# Side-chain changes in a minibinder against a BLUF domain protein

The target was a BLUF domain-containing protein from Anaerolineales.

Target sequence: MLSIVYASSAVRLFTRSELVDLLEVSHTANNTHGITGMLLYRGGNFIQVIEGENEEVLQLYENIKADPRHKDVTLLTQDPITTRQFPDWSMGFRNLDKMTEEELAGYSDFLDNDFSPAFFKDKPTRAYILLLSFKDSMTD

Starting binder sequence: QSKEKLEKALEELRKYVKENPRNGTLKVVFRILYGAARRVPENPDGIFEFIIEAIIETLENVKRQ

Predicted complex (target, then binder):
Amino acid sequence: MLSIVYASSAVRLFTRSELVDLLEVSHTANNTHGITGMLLYRGGNFIQVIEGENEEVLQLYENIKADPRHKDVTLLTQDPITTRQFPDWSMGFRNLDKMTEEELAGYSDFLDNDFSPAFFKDKPTRAYILLLSFKDSMTD
Amino acid sequence: QSKEKLEKALEELRKYVKENPRNGTLKVVFRILYGAARRVPENPDGIFEFIIEAIIETLENVKRQ
């Protein structure tokens, strides 16, 4: 299996509705292709991990690079793996921007968003460390 | 020794970010890798080598673009 972590910039800020639509399409497609992972978004910046069978992950990454909704796709890691790092997530998601209770309700339908720092600190893998660093560094 | 390699790689990335202002993602990548490097003493599980590799790989990918 293959694990890819990348970062990118949205060409314009996503609305809540656009993020929900992105997640719905990604969740369905990833489940069909046996892909798991996690997508974080804050203030126009993405970091994502994708994992699964080599050819499926490579094809998804090519599609991601071609997506006109973001730019400057930058590969952080590409690792062969034997065990999935996010096995329960067809596409986990966390919008790290400030949100009202109403806005949070809109996102809970796609994620069990009990996304806690403790979860990542107990998982000493490359993907978990990079995701946690993105979460913490974006508080500036 | 590994810390020295990591610090040198981060400084090279910082310089490259300043030289490439059109790539807005590079600033974020630097912050991600710098933040990951700060966690290395808390997680001795071979993280030094993969963070160094990730920084070097990022530099190579960016230079190709």
């Amino acid at each position: 299996m293959l694990s890819i972590v990348y970062a990118s910039s949205a060409v314009r800020l996503f609305t809540r509705s656009e993020l929900v639509d992105l997640l719905e399409v990604s969740h369905t497609a990833n489940n069909t292709h046996g892909i798991t992972g996690m997508l974080l978004y804050r203030g126009g910046n993405f970091i994502q991990v994708i994992e699964g069978e080599n050819e499926e992950v490579l094809q998804l990454y090519e599609n991601i690079k071609a997506d006109p909704r973001h730019k400057d796709v930058t590969l952080l890691t590409q690792d062969p793996i034997t065990t999935r790092q996010f096995p329960d997530w067809s596409m986990g998601f966390r919008n790290l921007d400030k949100m009202t209770e109403e806005e949070l309700a809109g996102y809970s339908d796609f994620l069990d968003n009990d996304f806690s720092p403790a979860f990542f600190k107990d998982k000493p893998t490359r993907a978990y460390i990079l995701l946690l660093s993105f979460k913490d560094s974006m508080t500036d | 020794q590994s810390k020295e390699k990591l610090e040198k790689a981060l400084e090279e990335l910082r310089k490259y970010v300043k030289e490439n202002p059109r790539n807005g993602t590079l600033k974020v990548v630097f912050r991600i890798l710098y933040g990951a490097a700060r966690r290395v003493p808390e997680n001795p599980d071979g993280i030094f080598e993969f963070i160094i590799e990730a920084i070097i790989e990022t530099l190579e990918n960016v230079k190709r673009q």

All structures and binding outcomes were computed, not measured.

## 1. Candidate A54→I

The A54→I change boosted predicted affinity. The alanine, in binder helix 3, had no stable contact, whereas isoleucine packed against target R126 and L130, suggesting that the larger hydrophobic side chain filled a gap. Binder R39 lost its salt bridge to target D136 but reached F115. This candidate became the baseline.

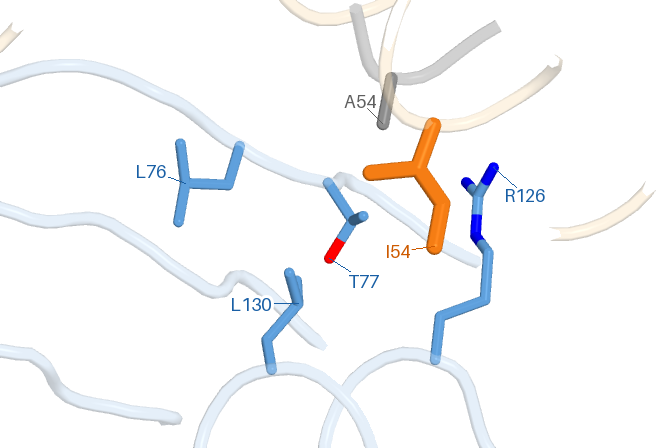
A54→I with target L76, T77, R126 and L130, showing the old side chain in gray, the new in orange and target residues in blue. The close-ups each come from a single predicted structure, whose polar contacts are dashed; the discussion ignores those that don't recur across predictions.

## 2. Candidate F50→W

With F50→W, predicted binding was on par with the baseline. The larger ring in helix 3 kept target R126 but exchanged T125 and I129 for T77 and L130 as the binder shifted. Gains and losses apparently balanced, and the change was not kept.

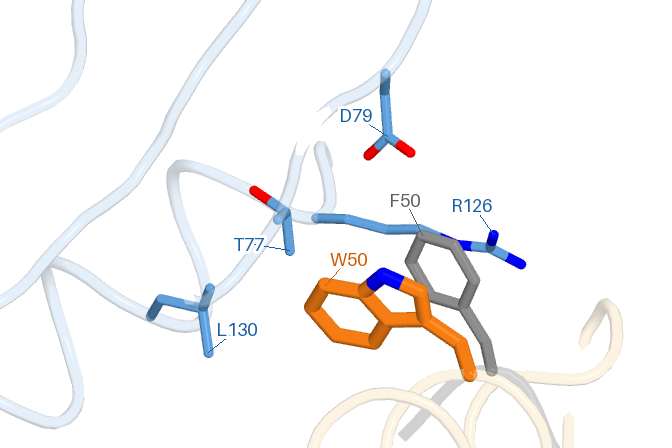
F50→W with target T77, R126 and L130, the old binder overlaid on the new pose.

## 3. Candidate V29→G, I47→K, E53→K, E57→R

Together, V29→G, I47→K, E53→K and E57→R were predicted to be strongly affinity-reducing. The binder could not be placed reliably. Previously, V29 had packed against target T74 and L76, I47 against F120, and E57 had paired with R126. Removing hydrophobic packing and bringing positive charges near that arginine may both have hurt.

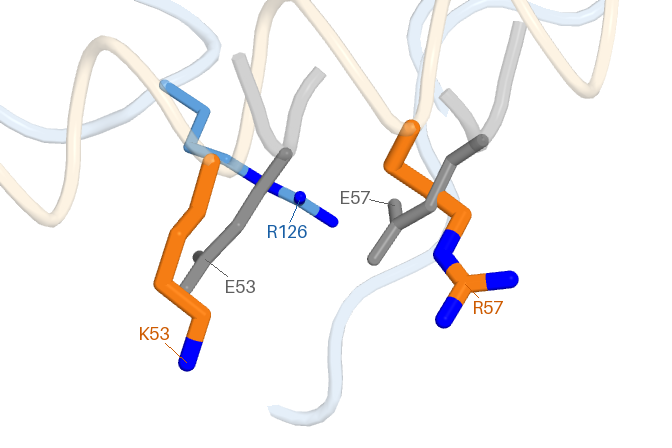
E57→R and E53→K with target R126, overlaid on the earlier pose.

## 4. Candidate T25→D, G35→H, E53→W, N61→W

The T25→D, G35→H, E53→W and N61→W candidate was expected to lose much of its affinity. No dependable binding arrangement emerged. In the baseline, T25 of helix 2 sat against target A7 and S8 and hydrogen-bonded to S9 and the D72 backbone. An aspartate there might repel D72, although the three bulky additions could also have interfered.

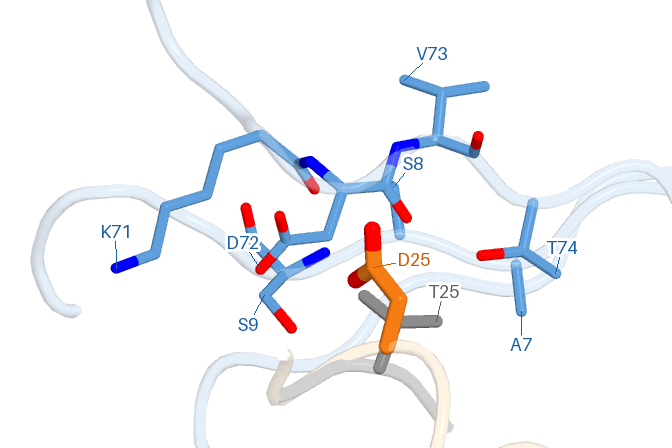
T25→D with target A7, S8, S9 and D72, overlaid on the earlier pose.

## 5. Candidate G24→R, R31→V, R39→M, E53→M

The computed effect of G24→R, R31→V, R39→M and E53→M was to leave binding much as it was. In a shifted pose, binder position 24 traded a hydrogen bond to target D72 for one to the A10 backbone. Binder M39 lay against target L132, S133 and D136, while I47 lost target F120. The baseline was retained.

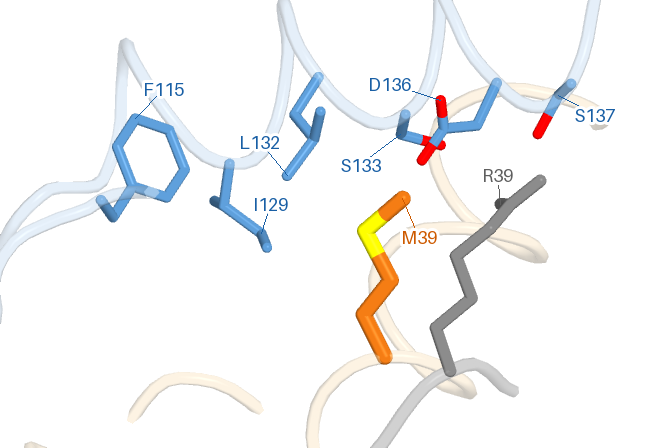
R39→M with target F115, L132, S133 and D136.

## 6. Candidate N23→F

The N23→F change compromised predicted affinity. This binder loop asparagine had rested against target D72, but phenylalanine found no lasting partner, and neighbouring G24 lost its backbone hydrogen bond to D72. A bulky nonpolar ring probably suited this polar site poorly.

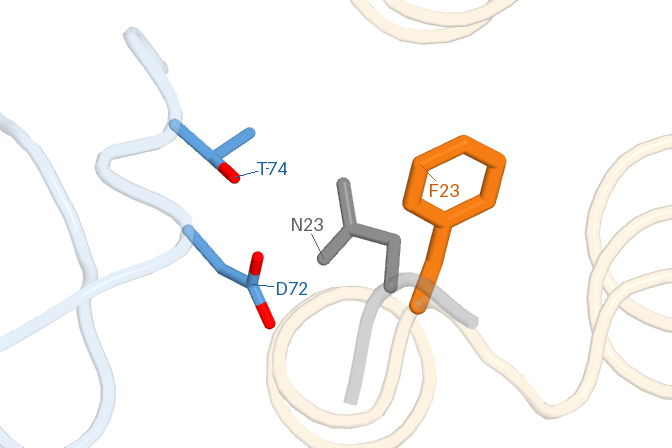
N23→F with target D72 and T74.

## 7. Candidate G24→S, V28→S, V40→T, F50→W

With G24→S, V28→S, V40→T and F50→W, predicted binding was tighter than the baseline. The pose shifted, and in helix 2, S24 hydrogen-bonded to target N45, while S28 kept N45 but lost F134. Binder T40 lost target F120, and W50 met T77, R126, I129 and L130. Elsewhere, binder T25 added a backbone hydrogen bond to target S9, and R39 regained its D136 salt bridge.

F50→W alone had been neutral, so the gain presumably required at least one other change. All four were carried forward.

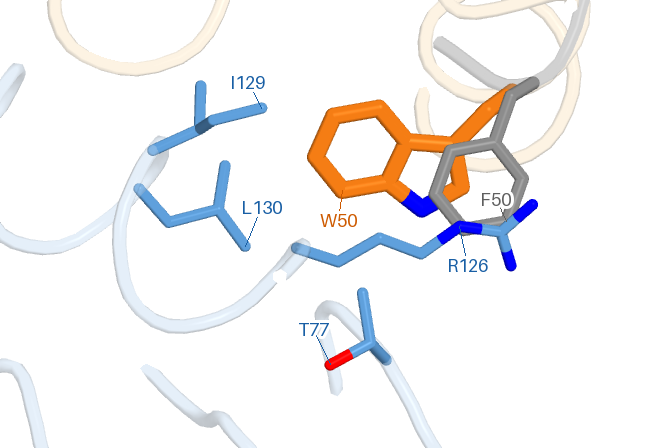
F50→W with target T77, R126, I129 and L130, the old binder overlaid on the new pose.

## 8. Candidate N23→E, A36→M, R39→Y, I54→V

In the modelled complex, N23→E, A36→M, R39→Y and I54→V were sharply affinity-reducing. No trustworthy pose was found, leaving only the old contacts as clues. Glutamate may have repelled target D72, tyrosine could not form the salt bridge to D136, and valine offered less surface to L76 and T77.

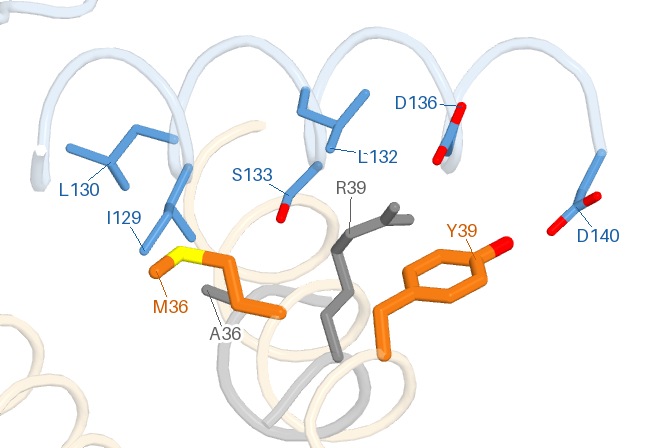
A36→M and R39→Y with target I129, L132, S133 and D136.

## 9. Candidate T25→H, G35→Q, R39→F, T58→Q

The T25→H, G35→Q, R39→F and T58→Q candidate was predicted to lose affinity. Binder H25 hydrogen-bonded to target S9 and T74 but lacked threonine's backbone-mediated bonds with S9. The S24 bond to target N45 and the salt bridge to target D136 also disappeared. New packing by binder Q35, F39 and Q58 apparently did not compensate.

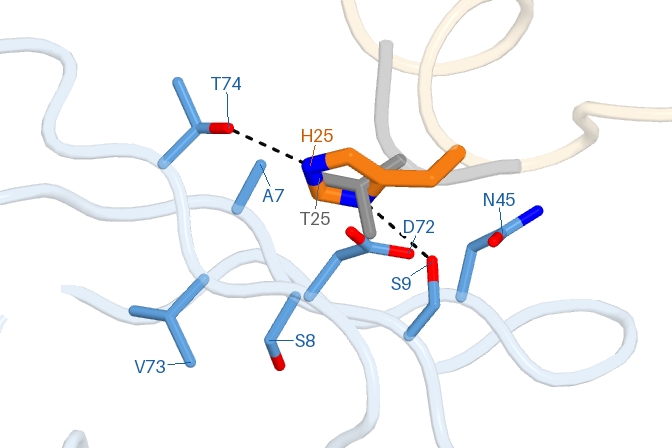
T25→H with target A7, S8, S9, D72 and T74.

## 10. Candidate S28→L, V29→M, R39→P, D45→I

The predicted effect of S28→L, V29→M, R39→P and D45→I was to weaken binding greatly. Binder L28 added target F134, M29 retained T74 and L76, and I45 made no stable contact. Proline lost the arginine's contacts with target L132 and D136 and may have disturbed helix 2, although its role was not isolated.

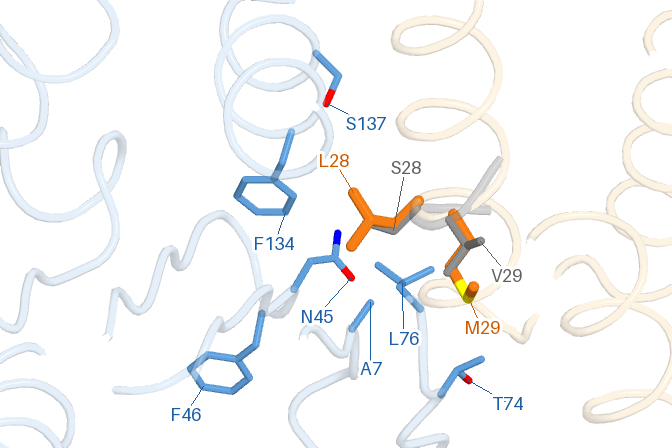
S28→L and V29→M with target N45, T74, L76 and F134.

## 11. Candidate S24→A, T25→I, R39→Q, I54→M

The S24→A, T25→I, R39→Q and I54→M changes severely compromised predicted affinity. Binder I25 still fitted against target A7, S8 and D72, but with both hydroxyls removed, the hydrogen bonds to S9 and N45 vanished. Binder Q39 lacked the salt bridge to target D136, and M54 lost T77. The missing polar interactions were a plausible cause.

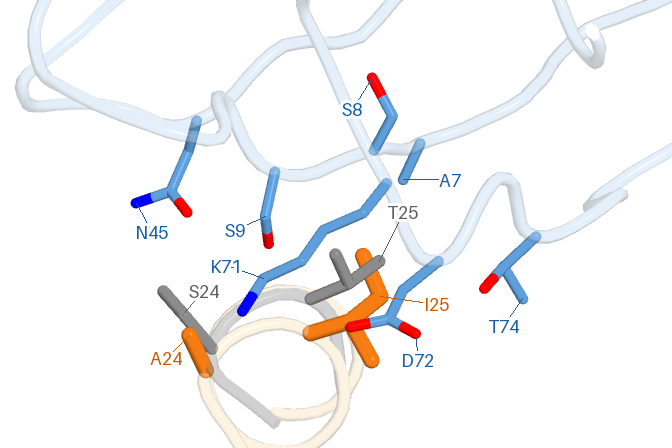
T25→I and S24→A with target A7, S8, S9, N45 and D72.

## 12. Candidate T25→Y, V29→A, R39→A, T58→V

With T25→Y, V29→A, R39→A and T58→V, predicted binding was far looser than the baseline. The binder's placement was uncertain. Tyrosine was probably too large for the site beside target S9, while the alanines removed side-chain atoms that had engaged target T74, L76, L132 and D136.

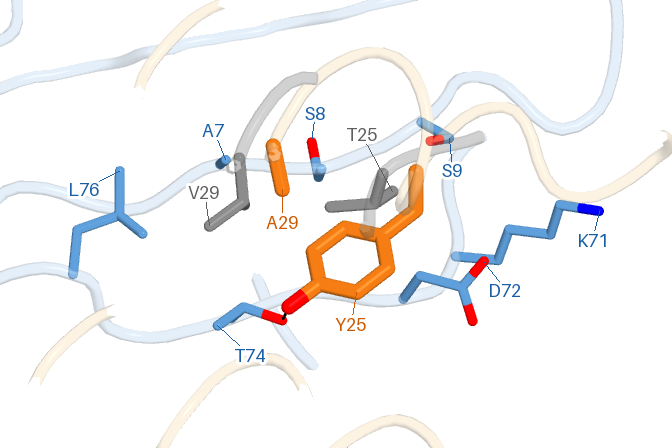
T25→Y and V29→A with target S9, D72, T74 and L76.

## 13. Candidate V29→I

In the modelled complex, V29→I was affinity-neutral. The isoleucine in helix 2 preserved packing against target T74 and L76 and also reached A7. The site seemed to accept an extra carbon without rewarding it, and valine was retained.

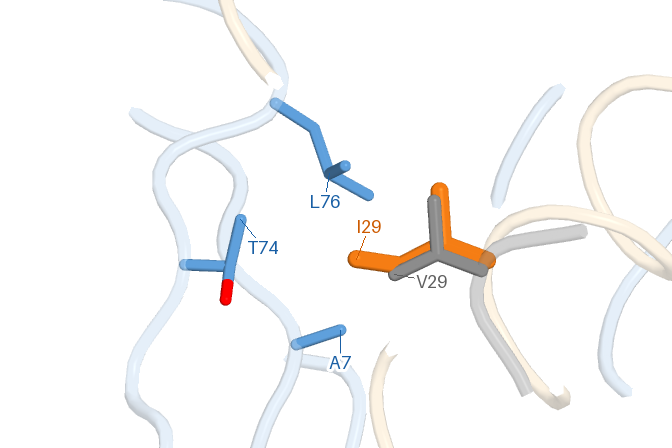
V29→I with target A7, T74 and L76.

## 14. Candidate E19→K

The E19→K candidate was expected to keep the baseline's affinity. Neither side chain at this helix 1 position made a persistent target contact, which probably explained the tolerance of a charge reversal. The change was not adopted.

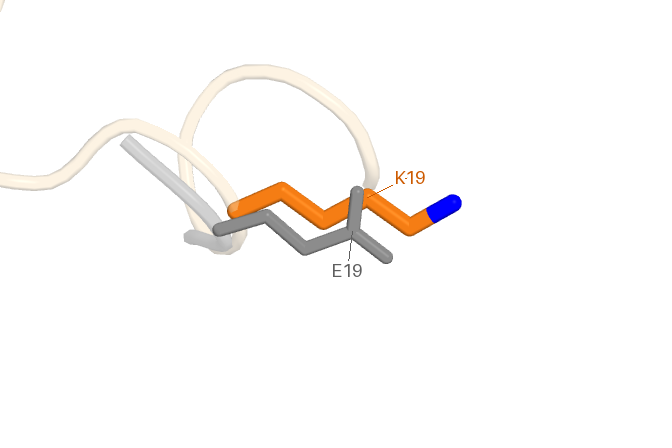
E19→K, with no target residue close enough to draw.

## 15. Candidate K15→E, G35→E, P44→Q, T58→V

The computed effect of K15→E, G35→E, P44→Q and T58→V was to strengthen binding. E35 in helix 2 reached target S137, and V58 in helix 3 packed against target T74, which threonine had only grazed. Binder loop residues Q44, T40 and P41 gathered around target F120, while R39 contacted F115 and no longer bridged to D136. Binder E15 had no stable contact.

Better coverage of the F120 ring may have helped, but no change was tested alone. All four entered the baseline.

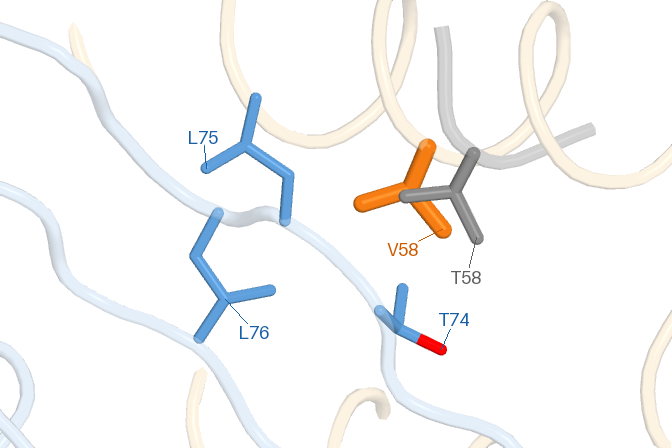
T58→V with target T74, L75 and L76.

## 16. Candidate T25→L, I32→R, R39→Q, W50→D

The T25→L, I32→R, R39→Q and W50→D changes greatly compromised predicted affinity. The binder adopted a different pose, with L25 away from target S9 and D72. Binder R32 and D50 formed salt bridges to target D140 and K123, respectively, but the former packing against L130, F134 and I129 was lost. Charge pairs appeared to be poor substitutes for the original hydrophobic contacts and hydrogen bonds.

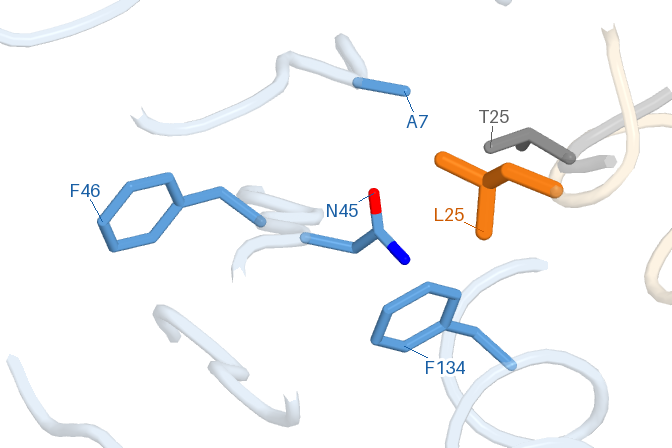
T25→L with target A7, N45, F46 and F134, the old binder overlaid on the new pose.

## 17. Candidate S28→A, L33→I, R39→Q, I54→F

With S28→A, L33→I, R39→Q and I54→F, modelled binding was much looser than the baseline. Binder A28 and Q39 kept their target partners, N45 and F115, while F54 exchanged L76 for R126. Binder I32 lost its hydrogen bond to target S133, and E35 approached the like-charged target D136. The rigid ring may have displaced the helices, though the contacts did not single out a cause.

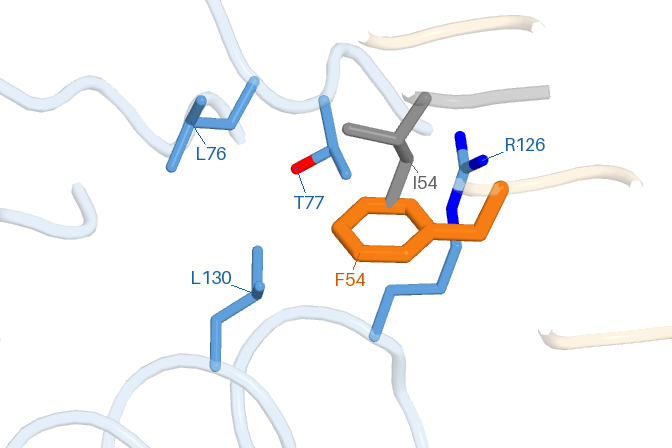
I54→F with target L76, T77, R126 and L130.

## 18. Candidate A36→M, I47→R, W50→F, I54→L

Together, A36→M, I47→R, W50→F and I54→L were predicted to be affinity-neutral. In a shifted pose, binder M36, F50 and L54 all touched target I129, and R47 kept F120 while hydrogen-bonding to the P117 backbone. Losses, including binder I32 against target L130, apparently offset the gains. The baseline stood.

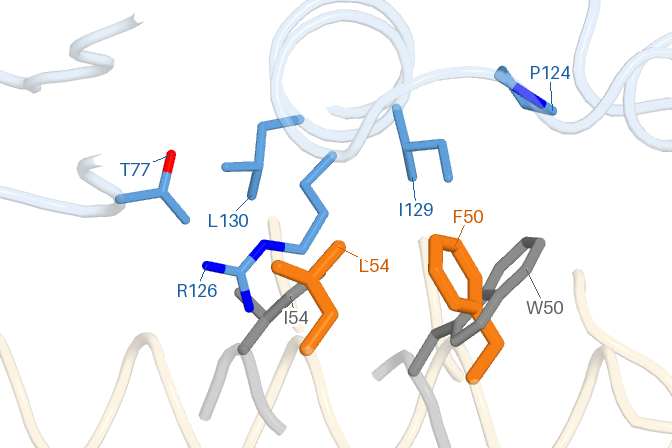
I54→L and W50→F with target R126, I129 and L130, the old binder overlaid on the new pose.

## 19. Candidate R31→V, E35→L, A36→V, P41→Y

The R31→V, E35→L, A36→V and P41→Y candidate was predicted to keep the baseline's affinity. Binder L35 met target S137 as glutamate had, suggesting that charge was unnecessary there. Binder V36 gained target I129, but positions 40 and 41 lost F120. These changes were not kept.

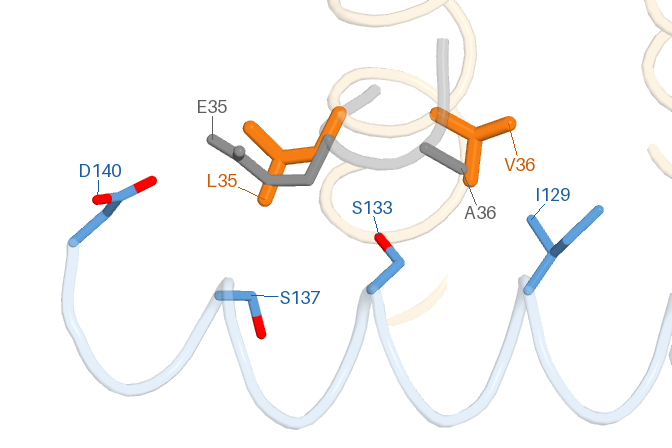
E35→L and A36→V with target I129, S133 and S137.

## Final design and predicted preferences

Candidate 15 was the best overall, with a confidently modelled interface and far better predicted binding than the start. It carried K15→E, G24→S, V28→S, G35→E, V40→T, P44→Q, F50→W, A54→I and T58→V.

Final binder sequence: QSKEKLEKALEELREYVKENPRNSTLKSVFRILYEAARRTPENQDGIFEWIIEIIIEVLENVKRQ

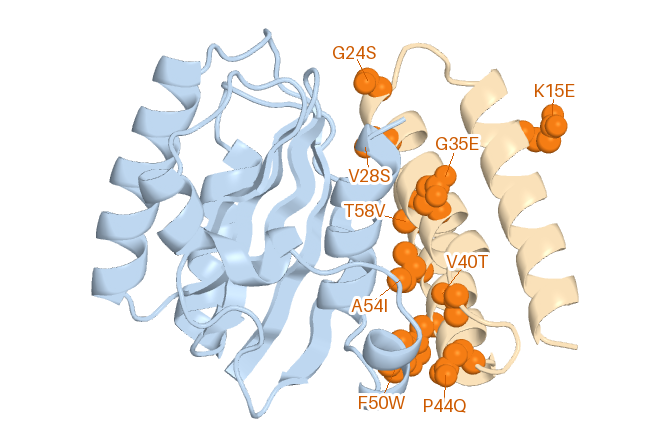
The final complex, with the target pale blue, the binder pale orange and side chains that differ from the start as orange spheres.

The predictions favored small polar residues around the start of helix 2: N23 against target D72, S24 and S28 against N45, and T25 hydrogen-bonded to S9 and D72. Every candidate replacing T25 lost predicted affinity, although each carried other changes.

They also favored hydrophobic packing, with binder V29, I32, I54 and V58 covering target T74, L76, T77, L130 and F134, and an aromatic residue at position 50 against target R126 and I129. Only I54 was shown to help on its own. Binder T40, P41, Q44 and I47 surrounded target F120, R39 met F115, and E53 paired with R126.

The predictions argued against phenylalanine at binder position 23. Less directly, through combined changes, they disfavored bulky, nonpolar or acidic residues at 25, truncation at 29, charges at 32 and 50, proline at 39, an aromatic ring at 54, and positive charges at 53 and 57 facing target R126.